# Mutational analysis of a minibinder against a Micrococcaceae acyl-CoA thioesterase

The target is an acyl-CoA thioesterase from Micrococcaceae. Its binding site comprises a patch of β-strands, a neighbouring loop and the proline-rich C-terminal tail.

Target sequence: MPDASTAAPAADTHRGPSMPAGGPHHKMLENDGCTRWLGAEVLLAEPGHAKLRMRIREEMTNGFDIVHGGMVFTLADTCFAMACNDPAGDDATITVASGVDINFLKSAKLGEEITAEAVRVAQTGRSGVYDVVVSRGEDTIAVFRGRSRTVPVPTQEVTPE

Starting sequence of the 63-residue, two-helix binder: DMLYYMVLYWYRESKRLFRRQLAAMKAAGASEEAKARLRRAYEKQEAEFKDVIRELKEEMEAQ

A model of the two together, with the target as the first chain:
């Protein structure tokens, strides 16, 4: 049974992004149910550079307490999206994935923390390329490459006068 | 290609929303200056949509 001393601000089975301890926030995560469910913590949020950390929970593991690759992919993909998009937001454009790949190198277990770090490596016009490394301490557990495309967002409602 | 069709859909949505907003401004008696500002903002966005759509279509045809 939960008690107040062990509960985060949300006591349900879903955890949203942690508020940074006086650190960065990212506008795109404010209503992101996926990041909230992951329980991911933002460590860095800058244009072209982002870091996320999460702890492996039981719901993320197989029958041997090893994290499913899809959970590692989801952390990397979220981190990629954070690096692609201005942390303060942009109501004129959004940058989305045009293609990704991932290589899984090592496993992680229940209770371990893994960190994704995304860095922009190239930008040409509306297209970008990003590398994401997922690590557990000093071990690299996966590497991810994302190709991005910046596109306009529909509408900017203007108040009638 | 999914990205191409997503952008095409958003372009159509942008046009529909512009028409709706312009109609609301007309109904409310908005100034000619206010309506012109809306139109210029839409035309800028339309140009961006057309550029992106052209680029994506060319990429698809080159594949």
């Amino acid at each position: 049974m939960p008690d107040a001393s062990t509960a985060a601000p949300a006591a349900d089975t879903h955890r949203g992004p942690s508020m940074p301890a006086g650190g960065p926030h990212h506008k795109m995560l404010e209503n992101d149910g996926c990041t909230r469910w992951l329980g991911a913590e933002v460590l860095l949020a800058e244009p072209g550079h982002a870091k996320l950390r999460m702890r492996i929970r039981e719901e993320m593991t197989n029958g041997f307490d090893i994290v499913h690759g899809g959970m590692v992919f989801t952390l990397a993909d979220t981190c990629f999206a954070m690096a692609c998009n201005d942390p303060a937001g942009d109501d004129a454009t959004i940058t989305v994935a045009s293609g990704v790949d991932i290589n899984f190198l090592k496993s992680a277990k229940l209770g371990e923390e893994i960190t994704a770090e995304a860095v922009r490596v190239a930008q040409t016009g509306r297209s970008g390329v990003y590398d994401v490394v997922v690590s557990r301490g000093e071990d690299t557990i996966a590497v991810f490459r994302g190709r991005s495309r910046t596109v306009p967002v529909p509408t900017q409602e203007v108040t009638p006068e | 290609d999914m990205l191409y069709y997503m952008v095409l859909y958003w372009y159509r949505e942008s046009k529909r929303l512009f028409r709706r907003q312009l109609a609301a401004m007309k109904a409310a008696g908005a100034s000619e200056e206010a309506k012109a500002r809306l139109r210029r903002a839409y035309e800028k966005q339309e140009a961006e949509f057309k550029d992106v759509i052209r680029e994506l279509k060319e990429e698809m045809e080159a594949q």

Initially, acidic residues on binder helix 2 pair with target Arg126 and Arg149, both helices meet the nonpolar target stretch from Val151 to Pro154, and binder Gln21 and Gln45 hydrogen-bond to the tail backbone. All structures and outcomes here are computed predictions, plausible but not confirmed by measurement.

Mutations are always in the binder. Each variant is built on and compared with the reference, the best design so far, and its mutations are carried forward only where stated.

(1) With Val7 to Thr, predicted binding stays about where it was. Val7, on helix 1, rests against target Val151, which threonine only grazes. Binder Leu3 gains contacts with target Val96 and Val151, perhaps offsetting the loss.

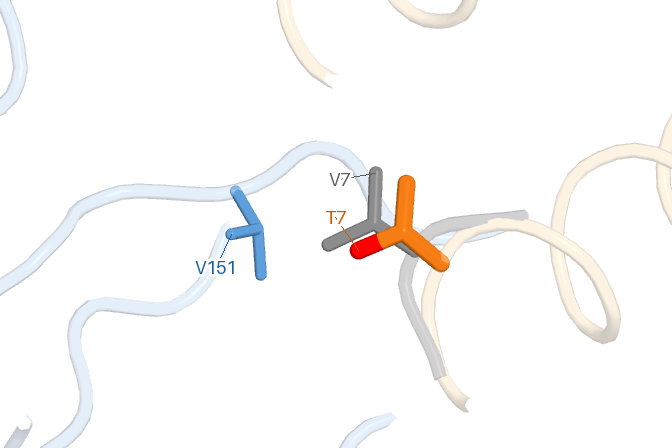
Val7 to Thr beside target Val151, with the old side chain in gray, the new in orange and the target in blue. Each close-up shows one of several predicted models, with close polar atoms joined by dashes; only those that persist from model to model count as bonds in the text.

(2) Binding with Glu13 to Met, Gln21 to Tyr, Met25 to Tyr and Arg37 to Gln is predicted to worsen. The original residues line the target tail, where Gln21 hydrogen-bonds to the Val158 backbone and Arg37 pairs with Glu161. Losing these polar links may matter, but the variant cannot be placed reliably.

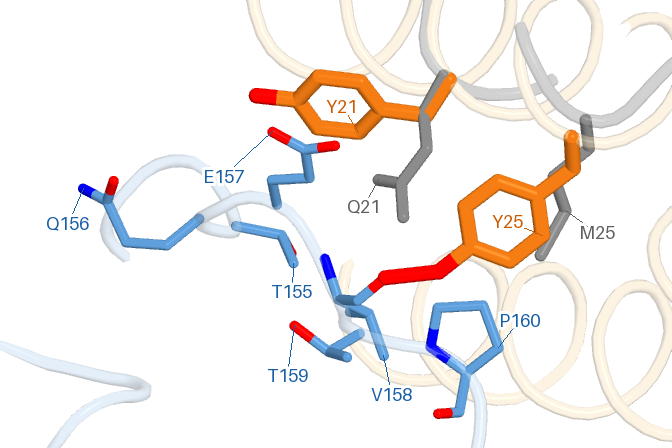
Gln21 to Tyr and Met25 to Tyr along target residues Thr155 through Pro160.

(3) The variant carrying Glu13 to Leu, Ser14 to Ala and Glu59 to Arg has a looser predicted grip. Binder Glu13 and Ser14 originally touch target Pro154, and Glu59 forms a salt bridge with target Arg149. The new pose is uncertain, although repulsion between the two arginines is a plausible cost.

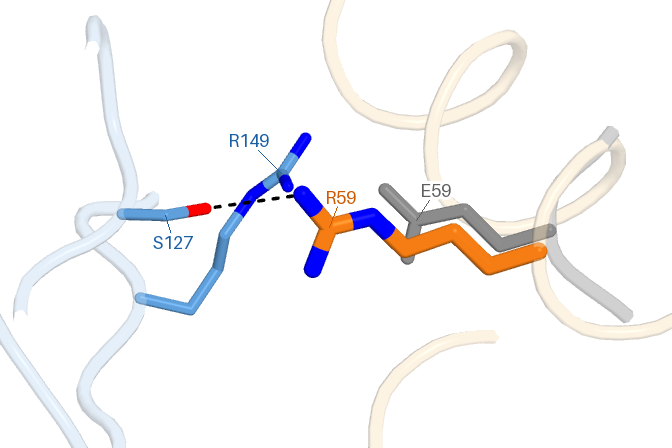
Glu59 to Arg near target Ser127 and Arg149.

(4) When Gln21 to Ser, Arg37 to Asn, Gln45 to Leu and Glu48 to Trp are introduced, modelled binding is greatly weakened. No dependable pose emerges. Leucine cannot reproduce the hydrogen bonds from Gln45 to the backbone of target Val153 and Thr155, and the charges that paired positions 37 and 48 with target Glu161 and Arg126 are gone.

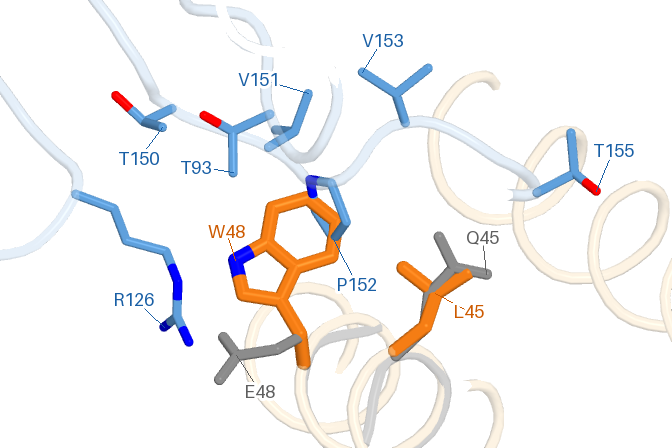
Gln45 to Leu and Glu48 to Trp, laid onto the reference pose, near target Arg126, Pro152, Val153 and Thr155.

(5) With Trp10 to Leu, Leu17 to Arg and Gln45 to Asn, predicted binding gets better. Leu10 keeps only Pro154 among the tryptophan's target contacts, but Arg17 hydrogen-bonds to the backbone of target Thr155, which Leu17 hardly reached. Asn45 still bonds to the target Val153 backbone and lies against Thr155. The new bond from helix 1 may help, though no mutation is isolated. This variant becomes the reference.

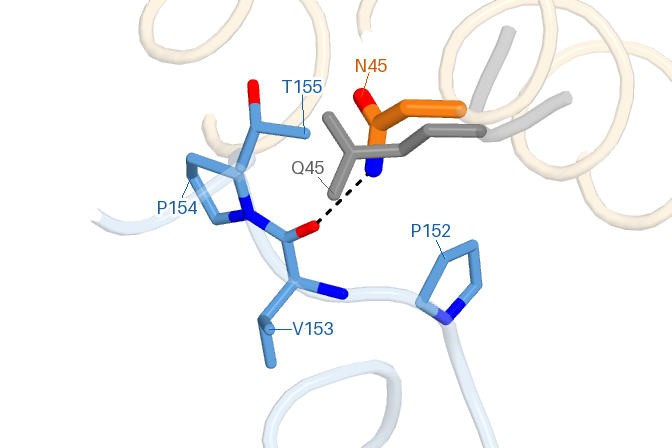
Gln45 to Asn beside target residues Pro152 through Thr155.

(6) Binding with Asn45 to Leu, Glu48 to Met and Glu55 to Asp is predicted to worsen sharply. Leu45 loses the hydrogen bond to target Val153, Met48 trades the salt bridge with target Arg126 for contact with Thr93, and the shorter Asp55 reaches Arg126 but no longer Arg149. The extra packing apparently cannot replace these polar interactions.

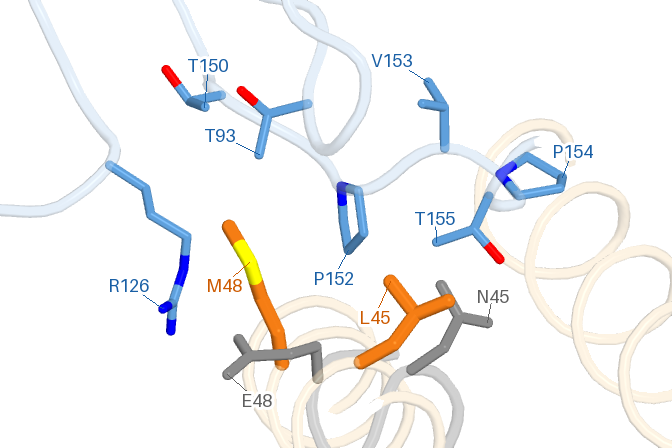
Asn45 to Leu and Glu48 to Met near target Thr93, Arg126, Pro152 and Val153.

(7) The variant carrying Leu3 to Phe, Met6 to Leu, Leu10 to Lys and Glu48 to Arg has a much looser predicted grip. The replaced helix 1 residues contact target Arg149, Val96 and Pro154, respectively. Without a reliable pose the cause is unclear, but positive charges facing target Pro154 and Arg126 are probably unfavourable.

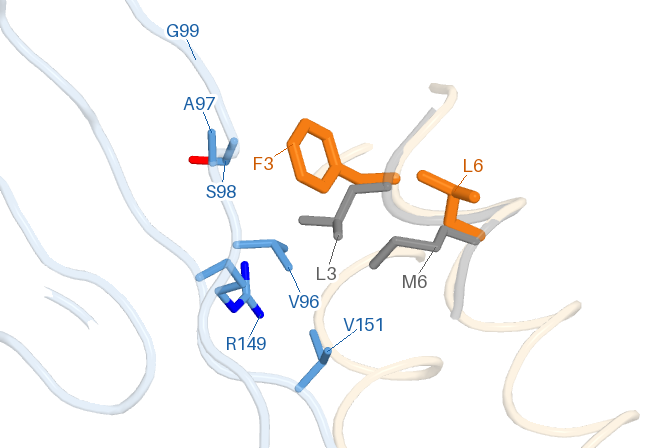
Leu3 to Phe and Met6 to Leu, laid onto the reference pose, near target Val96, Ser98 and Arg149.

(8) When Ser14 to Thr, Arg17 to Lys, Gln21 to Met and Leu56 to Phe enter the reference, computed binding is much weakened. Thr14 nearly loses target Pro154, and Met21 gives up target Glu157. However, Lys17 preserves the bond to target Thr155 and Phe56 gains packing against target Arg149, so the contacts do not readily explain so large a drop.

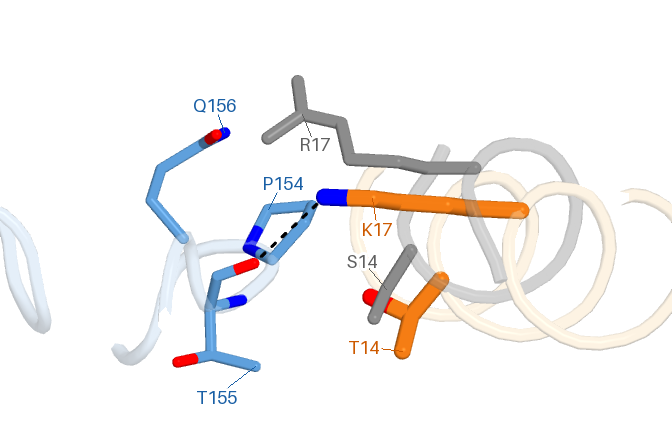
Arg17 to Lys and Ser14 to Thr beside target Pro154, Thr155 and Gln156.

(9) With Glu48 to Leu, predicted binding stays essentially level. Leucine gives up the salt bridge to target Arg126 but still packs against Pro152. This bridge therefore seems dispensable, possibly because binder Glu55 also pairs with that arginine.

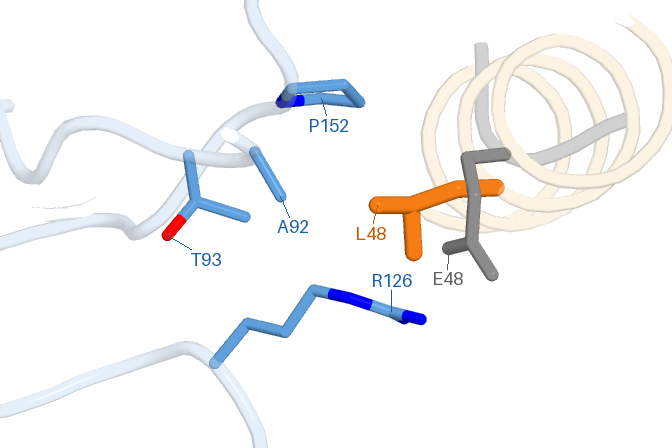
Glu48 to Leu near target Thr93, Arg126 and Pro152.

(10) Binding with Arg17 to Leu, Lys44 to Ala, Asn45 to Gln and Ile53 to Leu is expected to worsen. Leu17 touches target Pro154 but cannot hydrogen-bond to Thr155, whereas Gln45 keeps the bond to target Val153. Binder positions 44 and 53 make no lasting target contact, so the loss of Arg17 is a reasonable but unproven explanation.

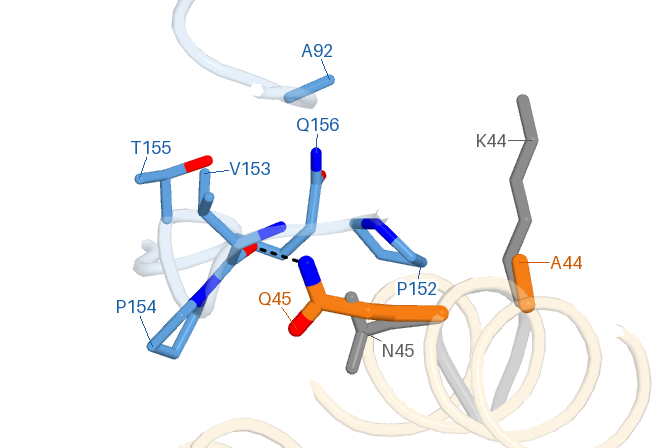
Asn45 to Gln and Lys44 to Ala, shown with target Ala92, Val153 and Thr155.

(11) The variant carrying Gln21 to Arg, Asn45 to His, Glu48 to Leu and Asp51 to Glu has a predicted grip neither tighter nor looser than before. Arg21 adds a hydrogen bond to the target Gln156 backbone, and His45 keeps the bond to target Val153 while touching Ala92. Glu51 takes over the salt bridge to target Arg126 from position 48. Gains and losses may cancel.

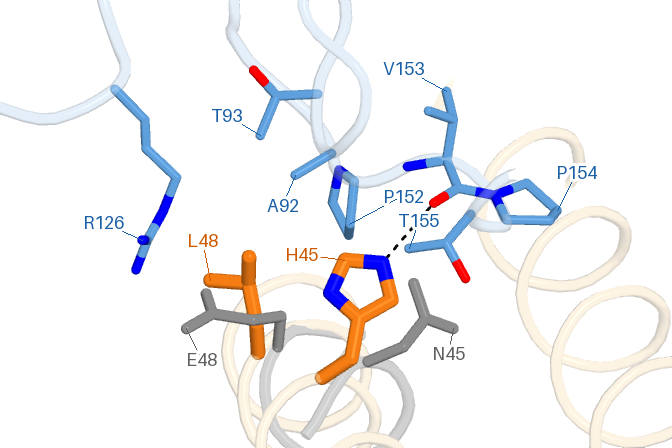
Asn45 to His and Glu48 to Leu near target Ala92, Arg126, Pro152 and Val153.

(12) When Gln21 to Glu, Asn45 to Gly and Phe49 to Leu are introduced, modelled binding is severely weakened. The pose is unresolved, and each mutation could contribute. Glu21 would bring like charge near target Glu157, glycine has no side chain to bond with target Val153, and leucine offers target Pro152 and Val153 less surface than phenylalanine.

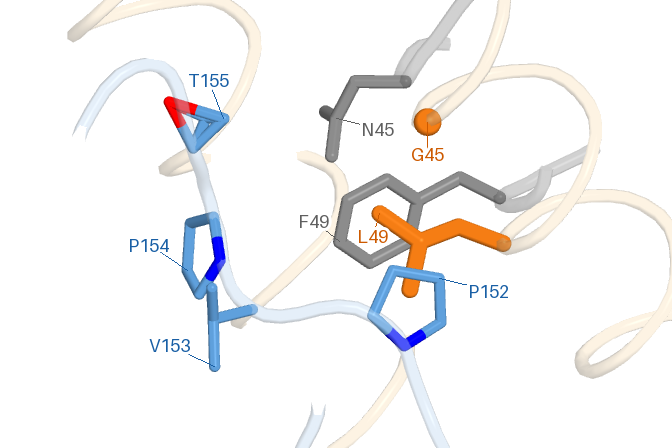
Phe49 to Leu and Asn45 to Gly beside target residues Pro152 through Thr155.

(13) With Leu10 to Tyr, predicted binding gets better. Tyrosine lies against target Pro154 as leucine does, but binder Glu13 and Arg17 now join it there, and binder Tyr42 meets target Thr155. The ring may help seat the tail against both helices. Tyr10 is carried into the new reference.

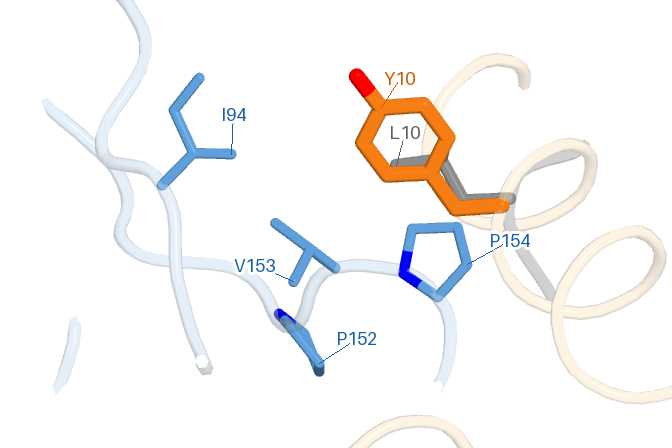
Leu10 to Tyr near target Ile94, Val153 and Pro154.

(14) Binding with Gln21 to Gly, Asn45 to His and Asp51 to Glu is predicted to worsen markedly. Gly21 loses the hydrogen bond to target Val158, while His45 retains target Val153 and Thr155, and Glu51 pairs with target Arg126. Binder Tyr42, Glu48 and Phe49 lose packing against target Thr155, Pro152 and Pro154, respectively, which suggests a poorer fit along the tail.

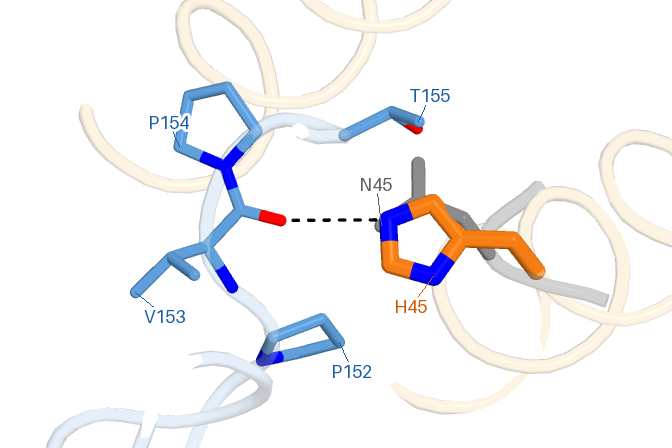
Asn45 to His beside target residues Pro152 through Thr155.

(15) The variant carrying Gln21 to Gly, Glu43 to Ala, Glu48 to Leu and Asp51 to Glu has a tighter predicted grip. Leu48 covers target Pro152 while the longer acid at position 51 pairs with target Arg126. Gly21 again loses the Val158 bond, but may let the tail approach, since binder Arg17 now pairs with target Glu157 and binder Ala24 meets target Pro160. Position 43 stays off the interface. The contrast with variant 14 lies in retaining Asn45 and adding Ala43 and Leu48. All four mutations pass into the reference.

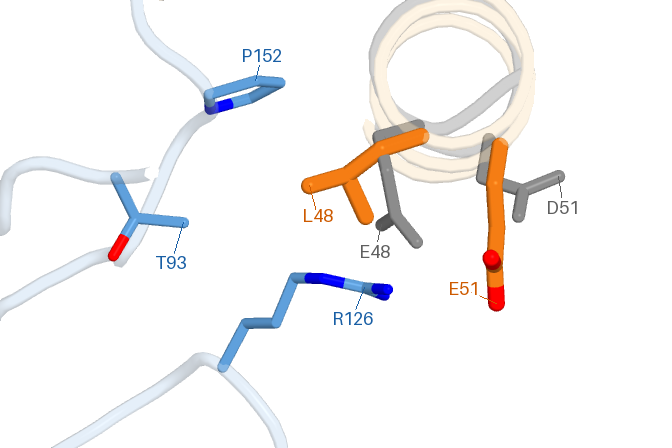
Glu48 to Leu and Asp51 to Glu near target Thr93, Arg126 and Pro152.

(16) When Tyr10 to Phe, Ser14 to Ala and Asn45 to His are introduced, computed binding is weakened. Phe10 and His45 add packing against target Val153 and Pro154, respectively, but Ala14 lacks the hydroxyl that bonds to the target Thr155 backbone. Binder Arg17 and Tyr42 also stop packing against Thr155, and Arg17 loses its salt bridge to target Glu157. These losses probably outweigh the gains.

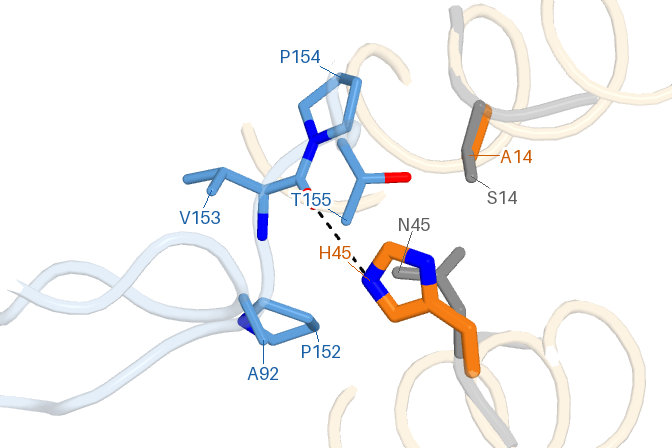
Asn45 to His and Ser14 to Ala near target Val153, Pro154 and Thr155.

(17) With Phe49 to Tyr, predicted binding gets worse. This helix 2 ring still covers target Pro152, Val153 and Pro154, and gains hydrogen bonds to the backbone of the first two. The contacts do not explain the decline, although burying a hydroxyl may cost more than those bonds return.

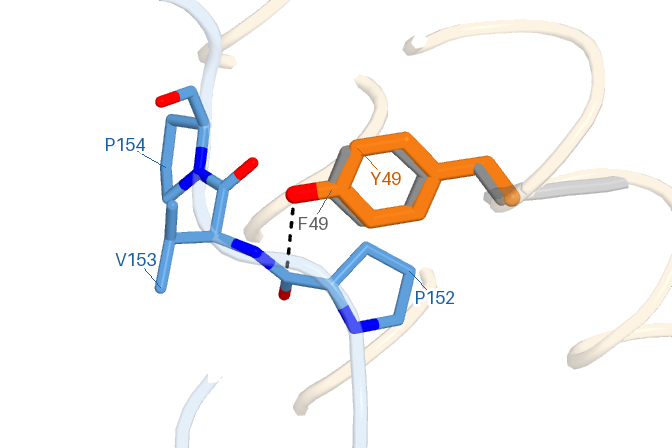
Phe49 to Tyr beside target Pro152, Val153 and Pro154.

(18) Binding with Tyr10 to Phe, Ala30 to Ser and Asn45 to His is predicted to worsen. Phe10 gains target Val153, His45 gains target Ala92, and Ser30, in the binder loop, only brushes target Pro160. Binder Arg17 and Tyr42 lose packing against target Thr155, as does binder Phe49 against Pro154. The resemblance to variant 16 points to Phe10, His45 or both.

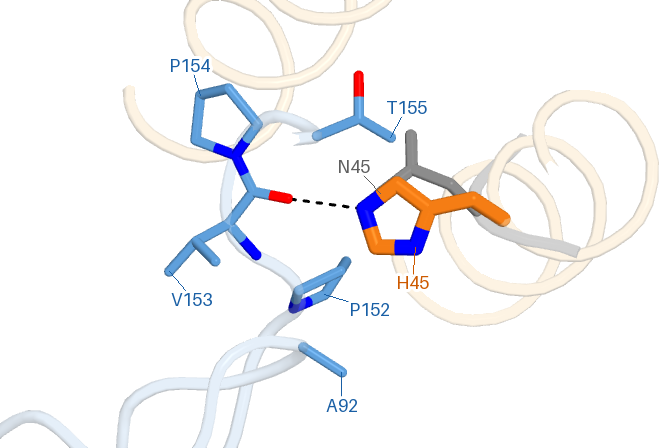
Asn45 to His near target Ala92 and Pro152 through Thr155.

(19) The Met6 to Phe variant's predicted grip is about the same as before. Met6, on helix 1, contacts target Val96, whereas phenylalanine only skims target Val151. Binder Tyr10 gains contact with target Val153, which may compensate.

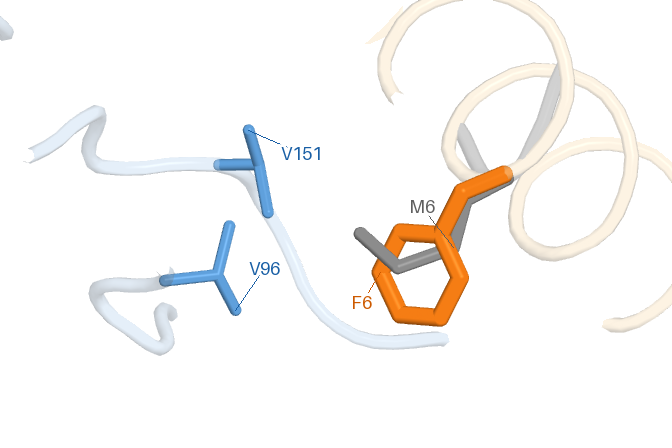
Met6 to Phe near target Val96 and Val151.

Variant 15 is the best design overall, with a confidently modelled interface and far better predicted binding than the start. Its net mutations are Trp10 to Tyr, Leu17 to Arg, Gln21 to Gly, Glu43 to Ala, Gln45 to Asn, Glu48 to Leu and Asp51 to Glu.

Final sequence: DMLYYMVLYYYRESKRRFRRGLAAMKAAGASEEAKARLRRAYAKNEALFKEVIRELKEEMEAQ

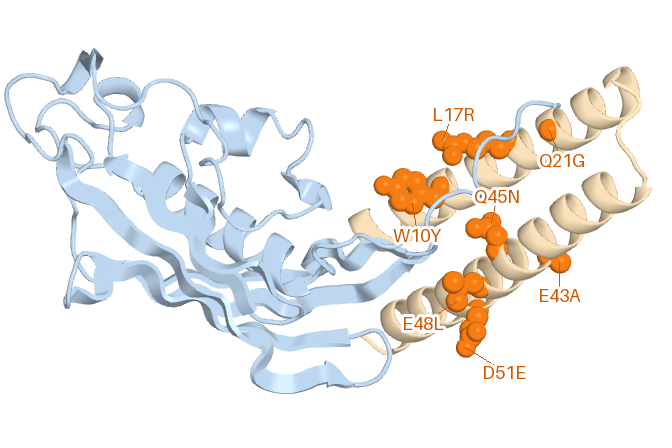
The final complex, with the target in pale blue, the binder in pale orange and side chains that differ from the start as orange spheres.

The predictions favour a binder that covers the nonpolar side chains of target Pro152 through Pro154 while hydrogen-bonding to the tail backbone. Binder Tyr10 and Phe49 supply aromatic packing and have the clearest support, as single mutations favour Tyr over Leu at position 10 and Phe over Tyr at position 49. Polar side chains suit the backbone, with binder Asn45 bonding to target Val153, and binder Ser14 and Arg17 to target Thr155, although this evidence comes from combined mutations. Target Arg126 and Arg149 are matched by glutamates at binder positions 51, 55 and 59, which leaves position 48 free to be leucine. Binder positions 6, 7 and 21 tolerate some change.

The predictions disfavour variants that place positive charge opposite the target arginines or put Leu or Gly at binder position 45, and no variant with His there improves on its reference. Added contacts alone do not ensure better predicted binding, particularly when packing around target Pro154 and Thr155 is lost in exchange.